The target is an acyltransferase from Bacteroidota.

Target sequence: MKQFIGKTLLKLSGWKITGHYPAELKKFIILVAPHTSNWDFPKGILFTWSRNLDIKFIAKHTLFKPPFGWLFRALGGYPVDRTKRTNFAQSVVDIFNSKDEFVITLTPEGKRARVKRFKSGIYFIAHQAQIPIVPTKFDYAKKEIHFGEPFYTSDDKEKDLNYLWDYFVGVQGKIPENGIFPREEATEDSSTT

Starting minibinder: QDDDEDDLDEVILLAILGTLAIENGGSKEYIKSALKFARFFASNDESIDEDELEEFLEYYAKQ

This is the structural model for those sequences.
Amino acid sequence: MKQFIGKTLLKLSGWKITGHYPAELKKFIILVAPHTSNWDFPKGILFTWSRNLDIKFIAKHTLFKPPFGWLFRALGGYPVDRTKRTNFAQSVVDIFNSKDEFVITLTPEGKRARVKRFKSGIYFIAHQAQIPIVPTKFDYAKKEIHFGEPFYTSDDKEKDLNYLWDYFVGVQGKIPENGIFPREEATEDSSTT
Amino acid sequence: QDDDEDDLDEVILLAILGTLAIENGGSKEYIKSALKFARFFASNDESIDEDELEEFLEYYAKQ
């Protein structure tokens, strides 16, 4: 029933899936950008259902308490405890290392407002877990979810993050002004990752 | 134009939540929870962060 609903509603919405979803890979990160609206999430769910896939999203473990815990799990939520000083990214690495198959979506902007750089957690997770990143465009101008080629991190974090950022430049989010623009301000050296 | 896209977005949300509520037994409680979440999701324009979501869940749990 979910697969029929997913396929039907995607078709009615005019949204199309392009590129190559790498179903042959067992563990990877779907890197979704630009992410300017919560309404991206229902579209992602339709794709997941349309292909009968098991794609997770990471969320605070507190969201999984009753009475809504069943809903977040059913939507594909995977709980992680973010209240400890331990970094969130290491927790996700540990999950990847503990499983034979695990596919998650991450939105590297960290918020829906315009940002100037991606959070470095995506690089840390992919590099430490030795898994690829699949850059995935949510393009509202084309009504398209586009799966790019699997990207394997190098030892150069800044180069990899800049490549991933540049990949999404020009893709129109639901709120275009909050999207991803050319790296215009390499003016301040942020010593943080 | 944009009205059609917004209406369809809400239909999509309700279809997803309704399907999941039915799969979990279709109880009045699951349907009520799904509807409350749908209203919360739709009423928060384009952005909901995890803190706002957690506050919503705590408020609902106390009612």

Every structure and effect on binding described here comes from computation, not experiment.

## Candidate 1

The binder gets Y30→Q, D45→A and E50→D. Its Y30 rests on target W70, D45 has no steady partner, and E50 reaches target K60, L63 and R82.

The variant's predicted affinity increases, making it the best design so far. Q30 still meets W70, A45 touches target W39 and forms a backbone hydrogen bond with N38, and D50 switches to a salt bridge with R112. Binder S33 also gains hydrogen bonds to target P67 and W70. A snugger fit may explain the gain, though no single replacement can claim it.

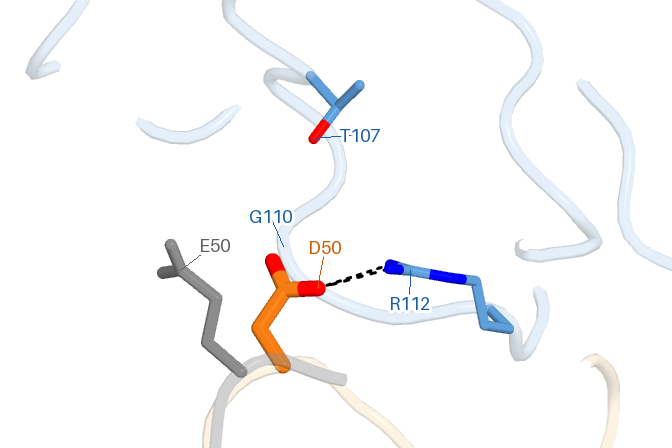
E50→D near target T107, G110 and R112, with the old side chain gray, the new one orange and target residues blue. The close-ups each come from a single predicted structure, whose polar contacts are dashed; the text counts only contacts that most of the models share.

## Candidate 2

Next come Q1→N, L8→F and D9→N. Q1 has no steady contact, L8 touches target S13, and D9 lies against target W39 while pairing with K43 and K174.

Introduce these and you get no real shift in predicted binding, so candidate 1 stays. F8 adds target L12, while N9 trades its salt bridges for a hydrogen bond to K43. The effects may be small, or may cancel.

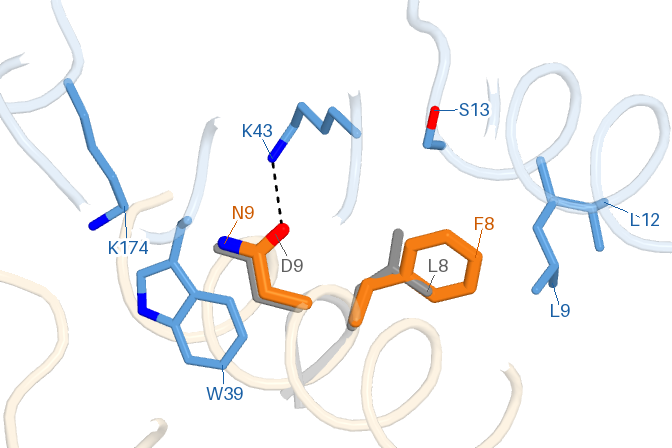
D9→N and L8→F with target L12, S13, W39, K43 and K174.

## Candidate 3

This candidate combines N24→D, K36→Y and E54→R. The original residues touch target W70, F68, and K60 plus L63, respectively.

The set is expected to lower affinity and is dropped. D24 pairs with target K2, which loses its salt bridge to binder E23. Y36 and R54 only graze the target, and arginine beside target K60 probably brings unwelcome positive charge.

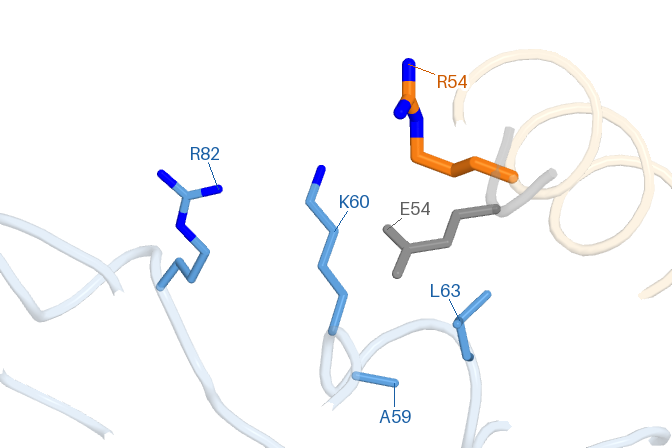
E54→R near target K60, L63 and R82.

## Candidate 4

The replacements are L13→I, A45→H and L57→Y. L13 and A45 touch target W39, A45 also bonds to N38, and L57 covers target F68 and F72.

Honestly, the mutant looks like a step backward in the model. I13 keeps W39 and Y57 gains backbone partners at target L63 and K65, but H45 loses its hydrogen bond and binder S33 lets go of W70. The bulkier residues may disturb the fit.

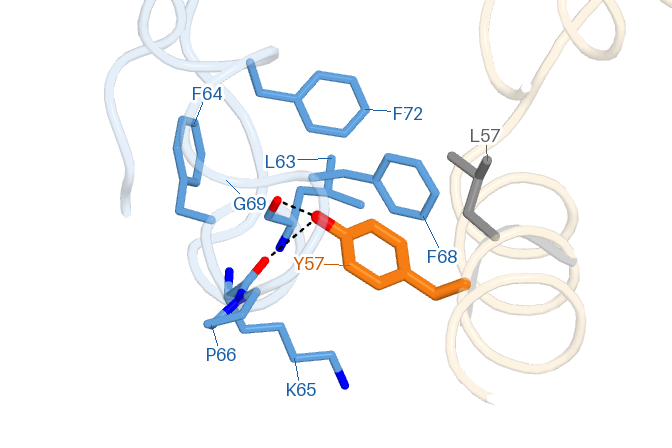
L57→Y among target L63, K65, F68 and F72.

## Candidate 5

Here we have D9→N, F37→P and I48→V. D9 pairs with target K43 and K174, F37 sits on target F68 and L71, and I48 brushes N38 and R112.

The trio appears detrimental to predicted binding. N9 again hydrogen-bonds to K43, V48 stays peripheral, and P37 keeps only F68. Proline inside the second helix is the likely culprit, especially as nearby binder S33 loses contacts too.

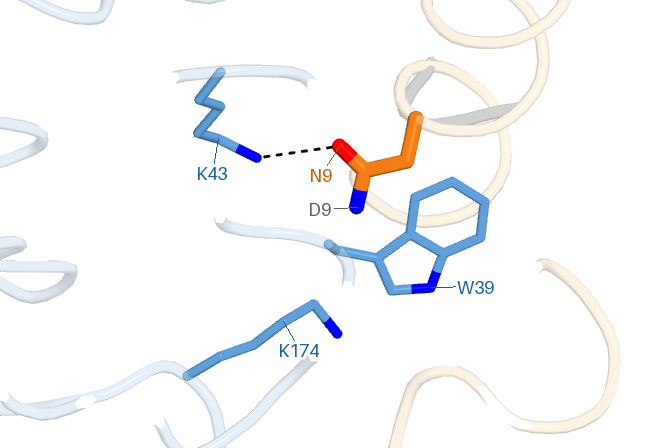
D9→N beside target W39, K43 and K174.

## Candidate 6

Candidate 1 now receives L8→Y, L20→R and D49→E. L8 touches target S13, L20 nestles among target W49, A74 and L75, and D49 meets K111.

Computed affinity decreases. Y8 adds target L12 and E49 pairs with R112, but R20 loses L75 and approaches target K2. Putting a charge on a greasy patch, next to a like charge, plausibly outweighs the gains.

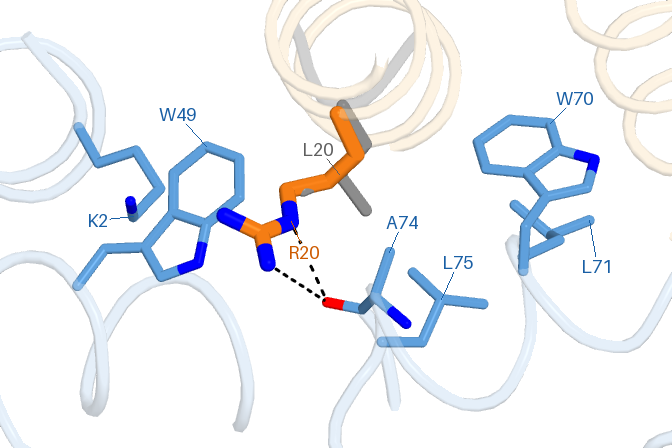
L20→R near target K2, W49, A74 and L75.

## Candidate 7

This round brings L8→N, L53→T and L57→I. L8 touches target S13, L53 skims N38, and L57 lies on F68 and F72.

Make these replacements and modelled binding holds level, leaving candidate 1 in place. N8 loses steady contact, T53 grazes target R112, and I57 swaps F68 for L63. Binder positions 8 and 53 seem forgiving, perhaps because they contribute little contact.

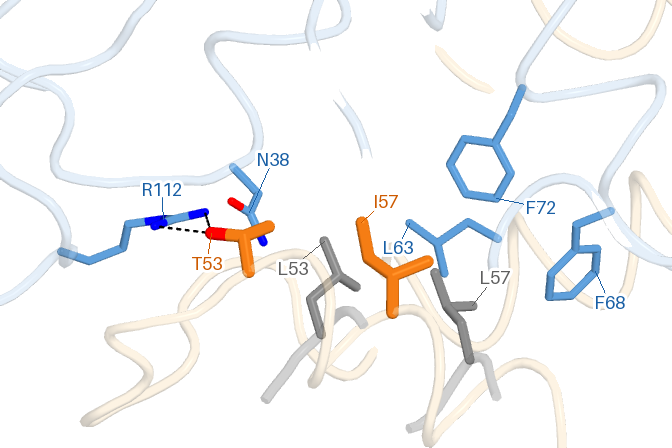
L57→I and L53→T with target L63, F68, F72 and R112.

## Candidate 8

Next are L13→F, E23→A and E46→K. L13 touches target W39, E23 pairs with target K2, and E46 hydrogen-bonds to S37 and leans on I175.

Together they are expected to weaken binding. F13 reaches further, to the target's F41 and P42, but A23 loses the salt bridge and K46 keeps only I175. Removing acids near target K2 and K174 probably costs more than the ring returns.

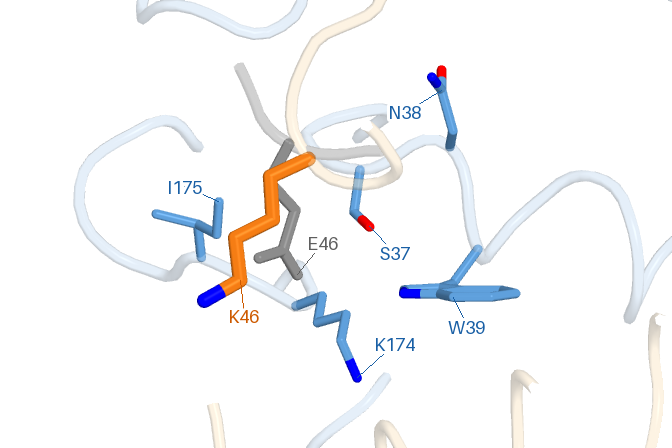
E46→K near target S37, K174 and I175.

## Candidate 9

The binder takes I16→L, F41→R and E46→N. I16 fits among target P42, I45, L46 and W49, F41 covers target N38, W39 and P42, and E46 holds S37.

This mutant looks like a big step backward in predicted binding. The model cannot place it reliably, so its contacts are unknown. Replacing a well-packed ring with charged arginine is one possible cause.

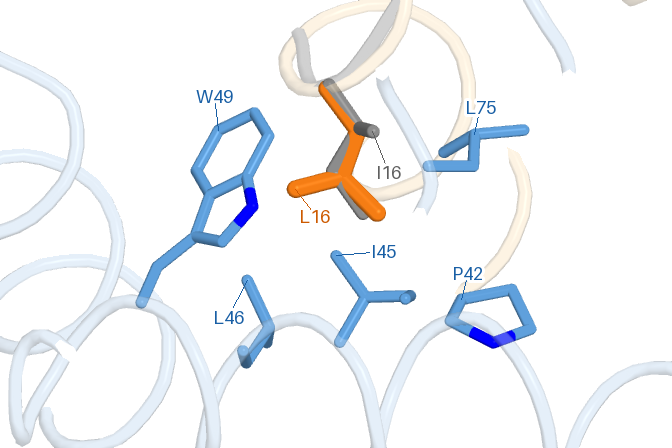
I16→L with target P42, I45, L46 and W49.

## Candidate 10

Now come A15→V, F41→V and D50→E. A15 just reaches target L9, F41 covers N38, W39 and P42, and D50 pairs with target R112.

The combination appears harmful to computed binding. V15 settles against L9 and E50 returns to target K60, L63 and R82, but V41 has no steady contact. Valine is probably too short to stand in for the ring.

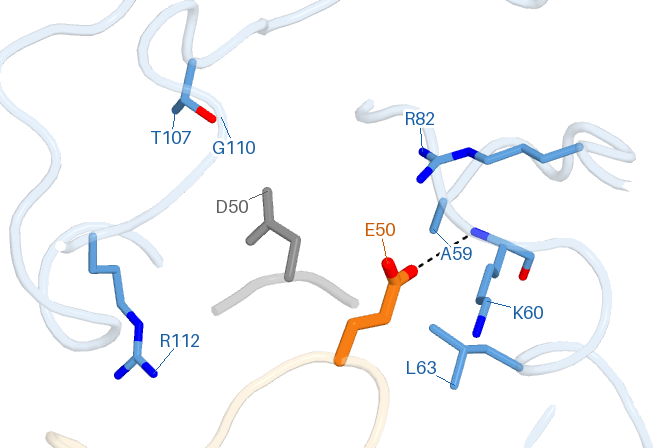
D50→E with target K60, L63, R82 and R112.

## Candidate 11

This one carries L8→F, I48→V and L53→I. L8 touches target S13, while I48 and L53 only brush N38, with I48 also near R112.

Predicted affinity rises, and this becomes the best design so far. F8 adds target L12, V48 hydrogen-bonds to N38 through its backbone, and I53 grazes L63. Binder D49 also bonds to the backbone of target R112. F8 and V48 each appeared earlier without a gain, so the benefit may depend on the combination.

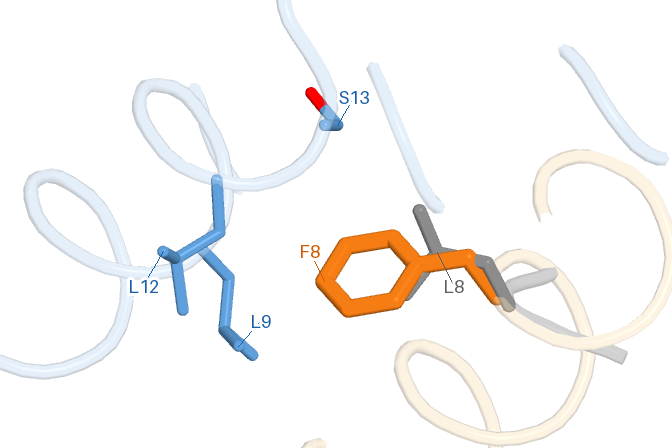
L8→F beside target L9, L12 and S13.

## Candidate 12

Candidate 11 receives E10→A, S33→Q and L57→M. E10 touches target W39, S33 hydrogen-bonds to W70 and the P67 backbone, and L57 covers F68 and F72.

What you get is a decline in predicted binding. M57 adds target L63, but A10 has little hold on W39 and Q33 loses the P67 bond. Serine's short reach may suit that spot better.

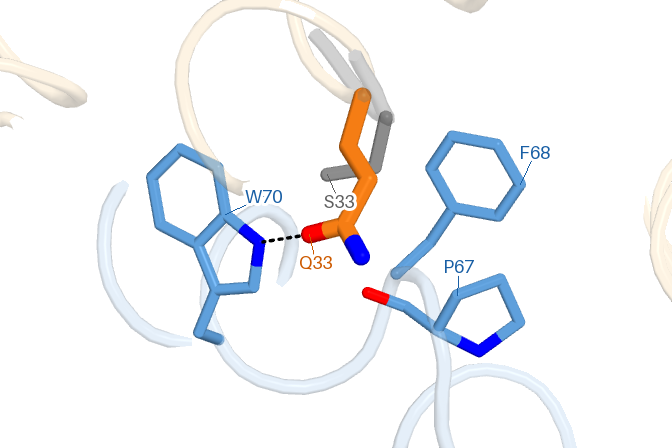
S33→Q with target P67, F68 and W70.

## Candidate 13

Here S33→Q joins F41→M and S47→G. S33 bonds to target P67 and W70, F41 covers N38, W39 and P42, and S47 has no steady partner.

These are expected to lower affinity sharply. Q33 again loses the P67 bond, M41 retains only N38, and G47 grazes target R112. Even a long hydrophobic chain seems a poor substitute for phenylalanine, though glycine may also loosen the loop.

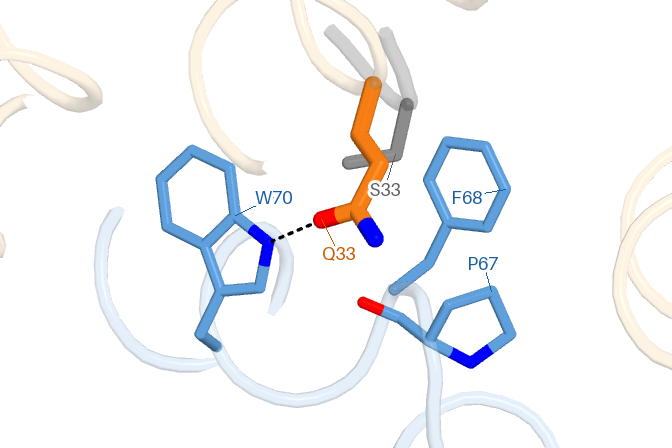
S33→Q beside target P67, F68 and W70.

## Candidate 14

The replacements are I16→F, F37→M and V48→Q. I16 sits among target P42, I45, L46 and W49, F37 touches F68 and L71, and V48 bonds to N38.

In the model, this looks like a major setback. F16 gains target L75 but loses I45 and L46, M37 adds F72, and Q48 moves to R112. The ring may be the wrong shape for isoleucine's niche.

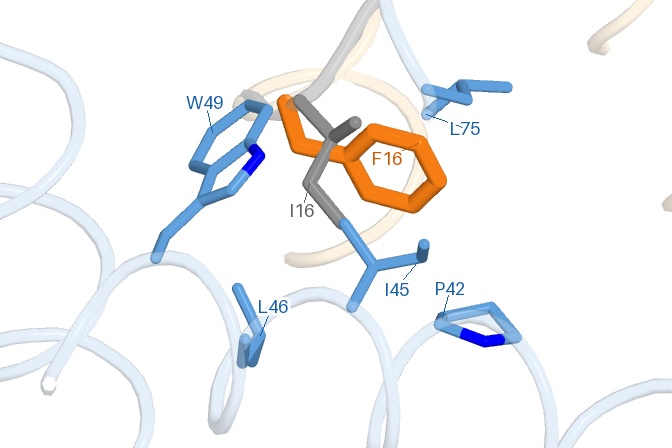
I16→F among target P42, I45, L46, W49 and L75.

## Candidate 15

Next come L20→P, D50→Y and L57→I. L20 contacts target W49, A74 and L75, D50 pairs with R112, and L57 covers F68 and F72.

The set appears strongly detrimental to predicted binding. P20 trades L75 for L71, Y50 loses the salt bridge, and I57 adds target L63. Since I57 was tolerated before, the lost charge pair and a proline-distorted first helix are likelier causes.

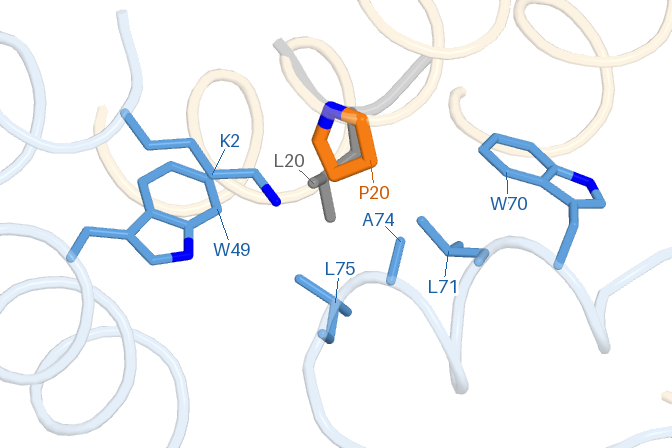
L20→P near target W49, L71, A74 and L75.

## Candidate 16

This candidate has D9→N, I16→E and E54→R. D9 pairs with target K43, I16 fills its hydrophobic niche, and E54 engages target K60, T62 and L63.

Computed affinity falls steeply. N9 hydrogen-bonds to K43, E16 keeps isoleucine's neighbours and bonds to the target's L46 backbone, and R54 loses steady contact. Burying an acid is probably costly, however intact the contacts look.

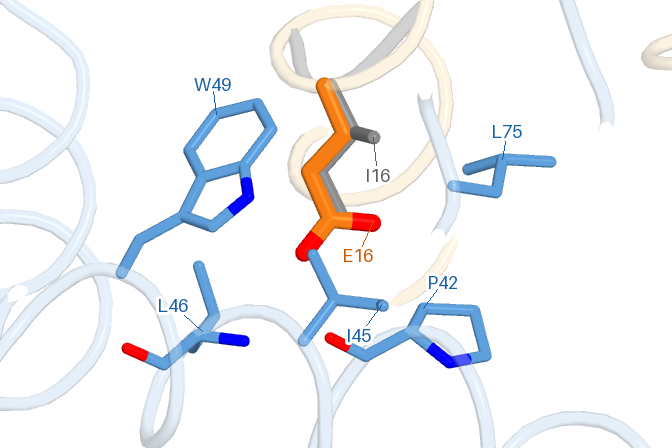
I16→E among target P42, I45, L46 and W49.

## What the target wants

Candidate 11 is the best overall, with far better predicted binding than the start. It carries L8→F, Y30→Q, D45→A, I48→V, E50→D and L53→I.

Final sequence: QDDDEDDFDEVILLAILGTLAIENGGSKEQIKSALKFARFFASNAESVDDDEIEEFLEYYAKQ

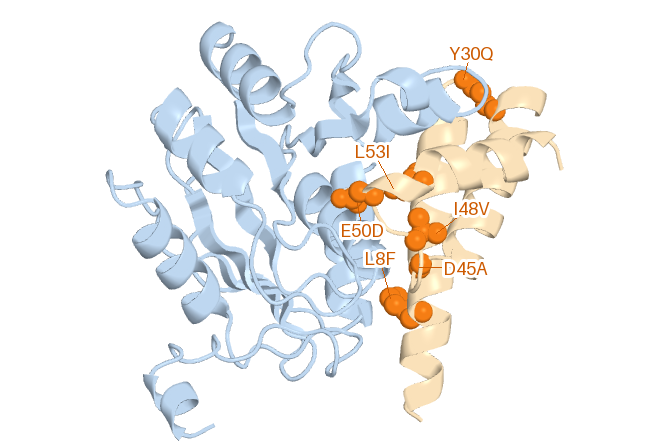
The final complex, with the target pale blue, the binder pale orange and replaced side chains as orange spheres.

Replacements always came in groups, so lessons about single positions are inferences. The predictions favor a closely fitted hydrophobic centre: binder I16 against target P42, I45, L46 and W49, binder L20 against W49, A74 and L75, and binder F41 across N38, W39 and P42. Every candidate that altered one of these fared worse. Binder F37 and L57 cover the patch around target F68, with isoleucine tolerated once at 57.

Around that centre, the predictions favor acids facing the target's basic residues: binder E23 with K2, E46 with K174, D50 with R112, and E54 with K60. They also favor a small serine at binder position 33 and a compact loop, with A45 and V48 offering backbone hydrogen bonds to target N38. Binder positions 8 and 53 leave room to vary.

Avoid proline inside the helices, charges in the hydrophobic centre, and positive side chains beside the target's lysines.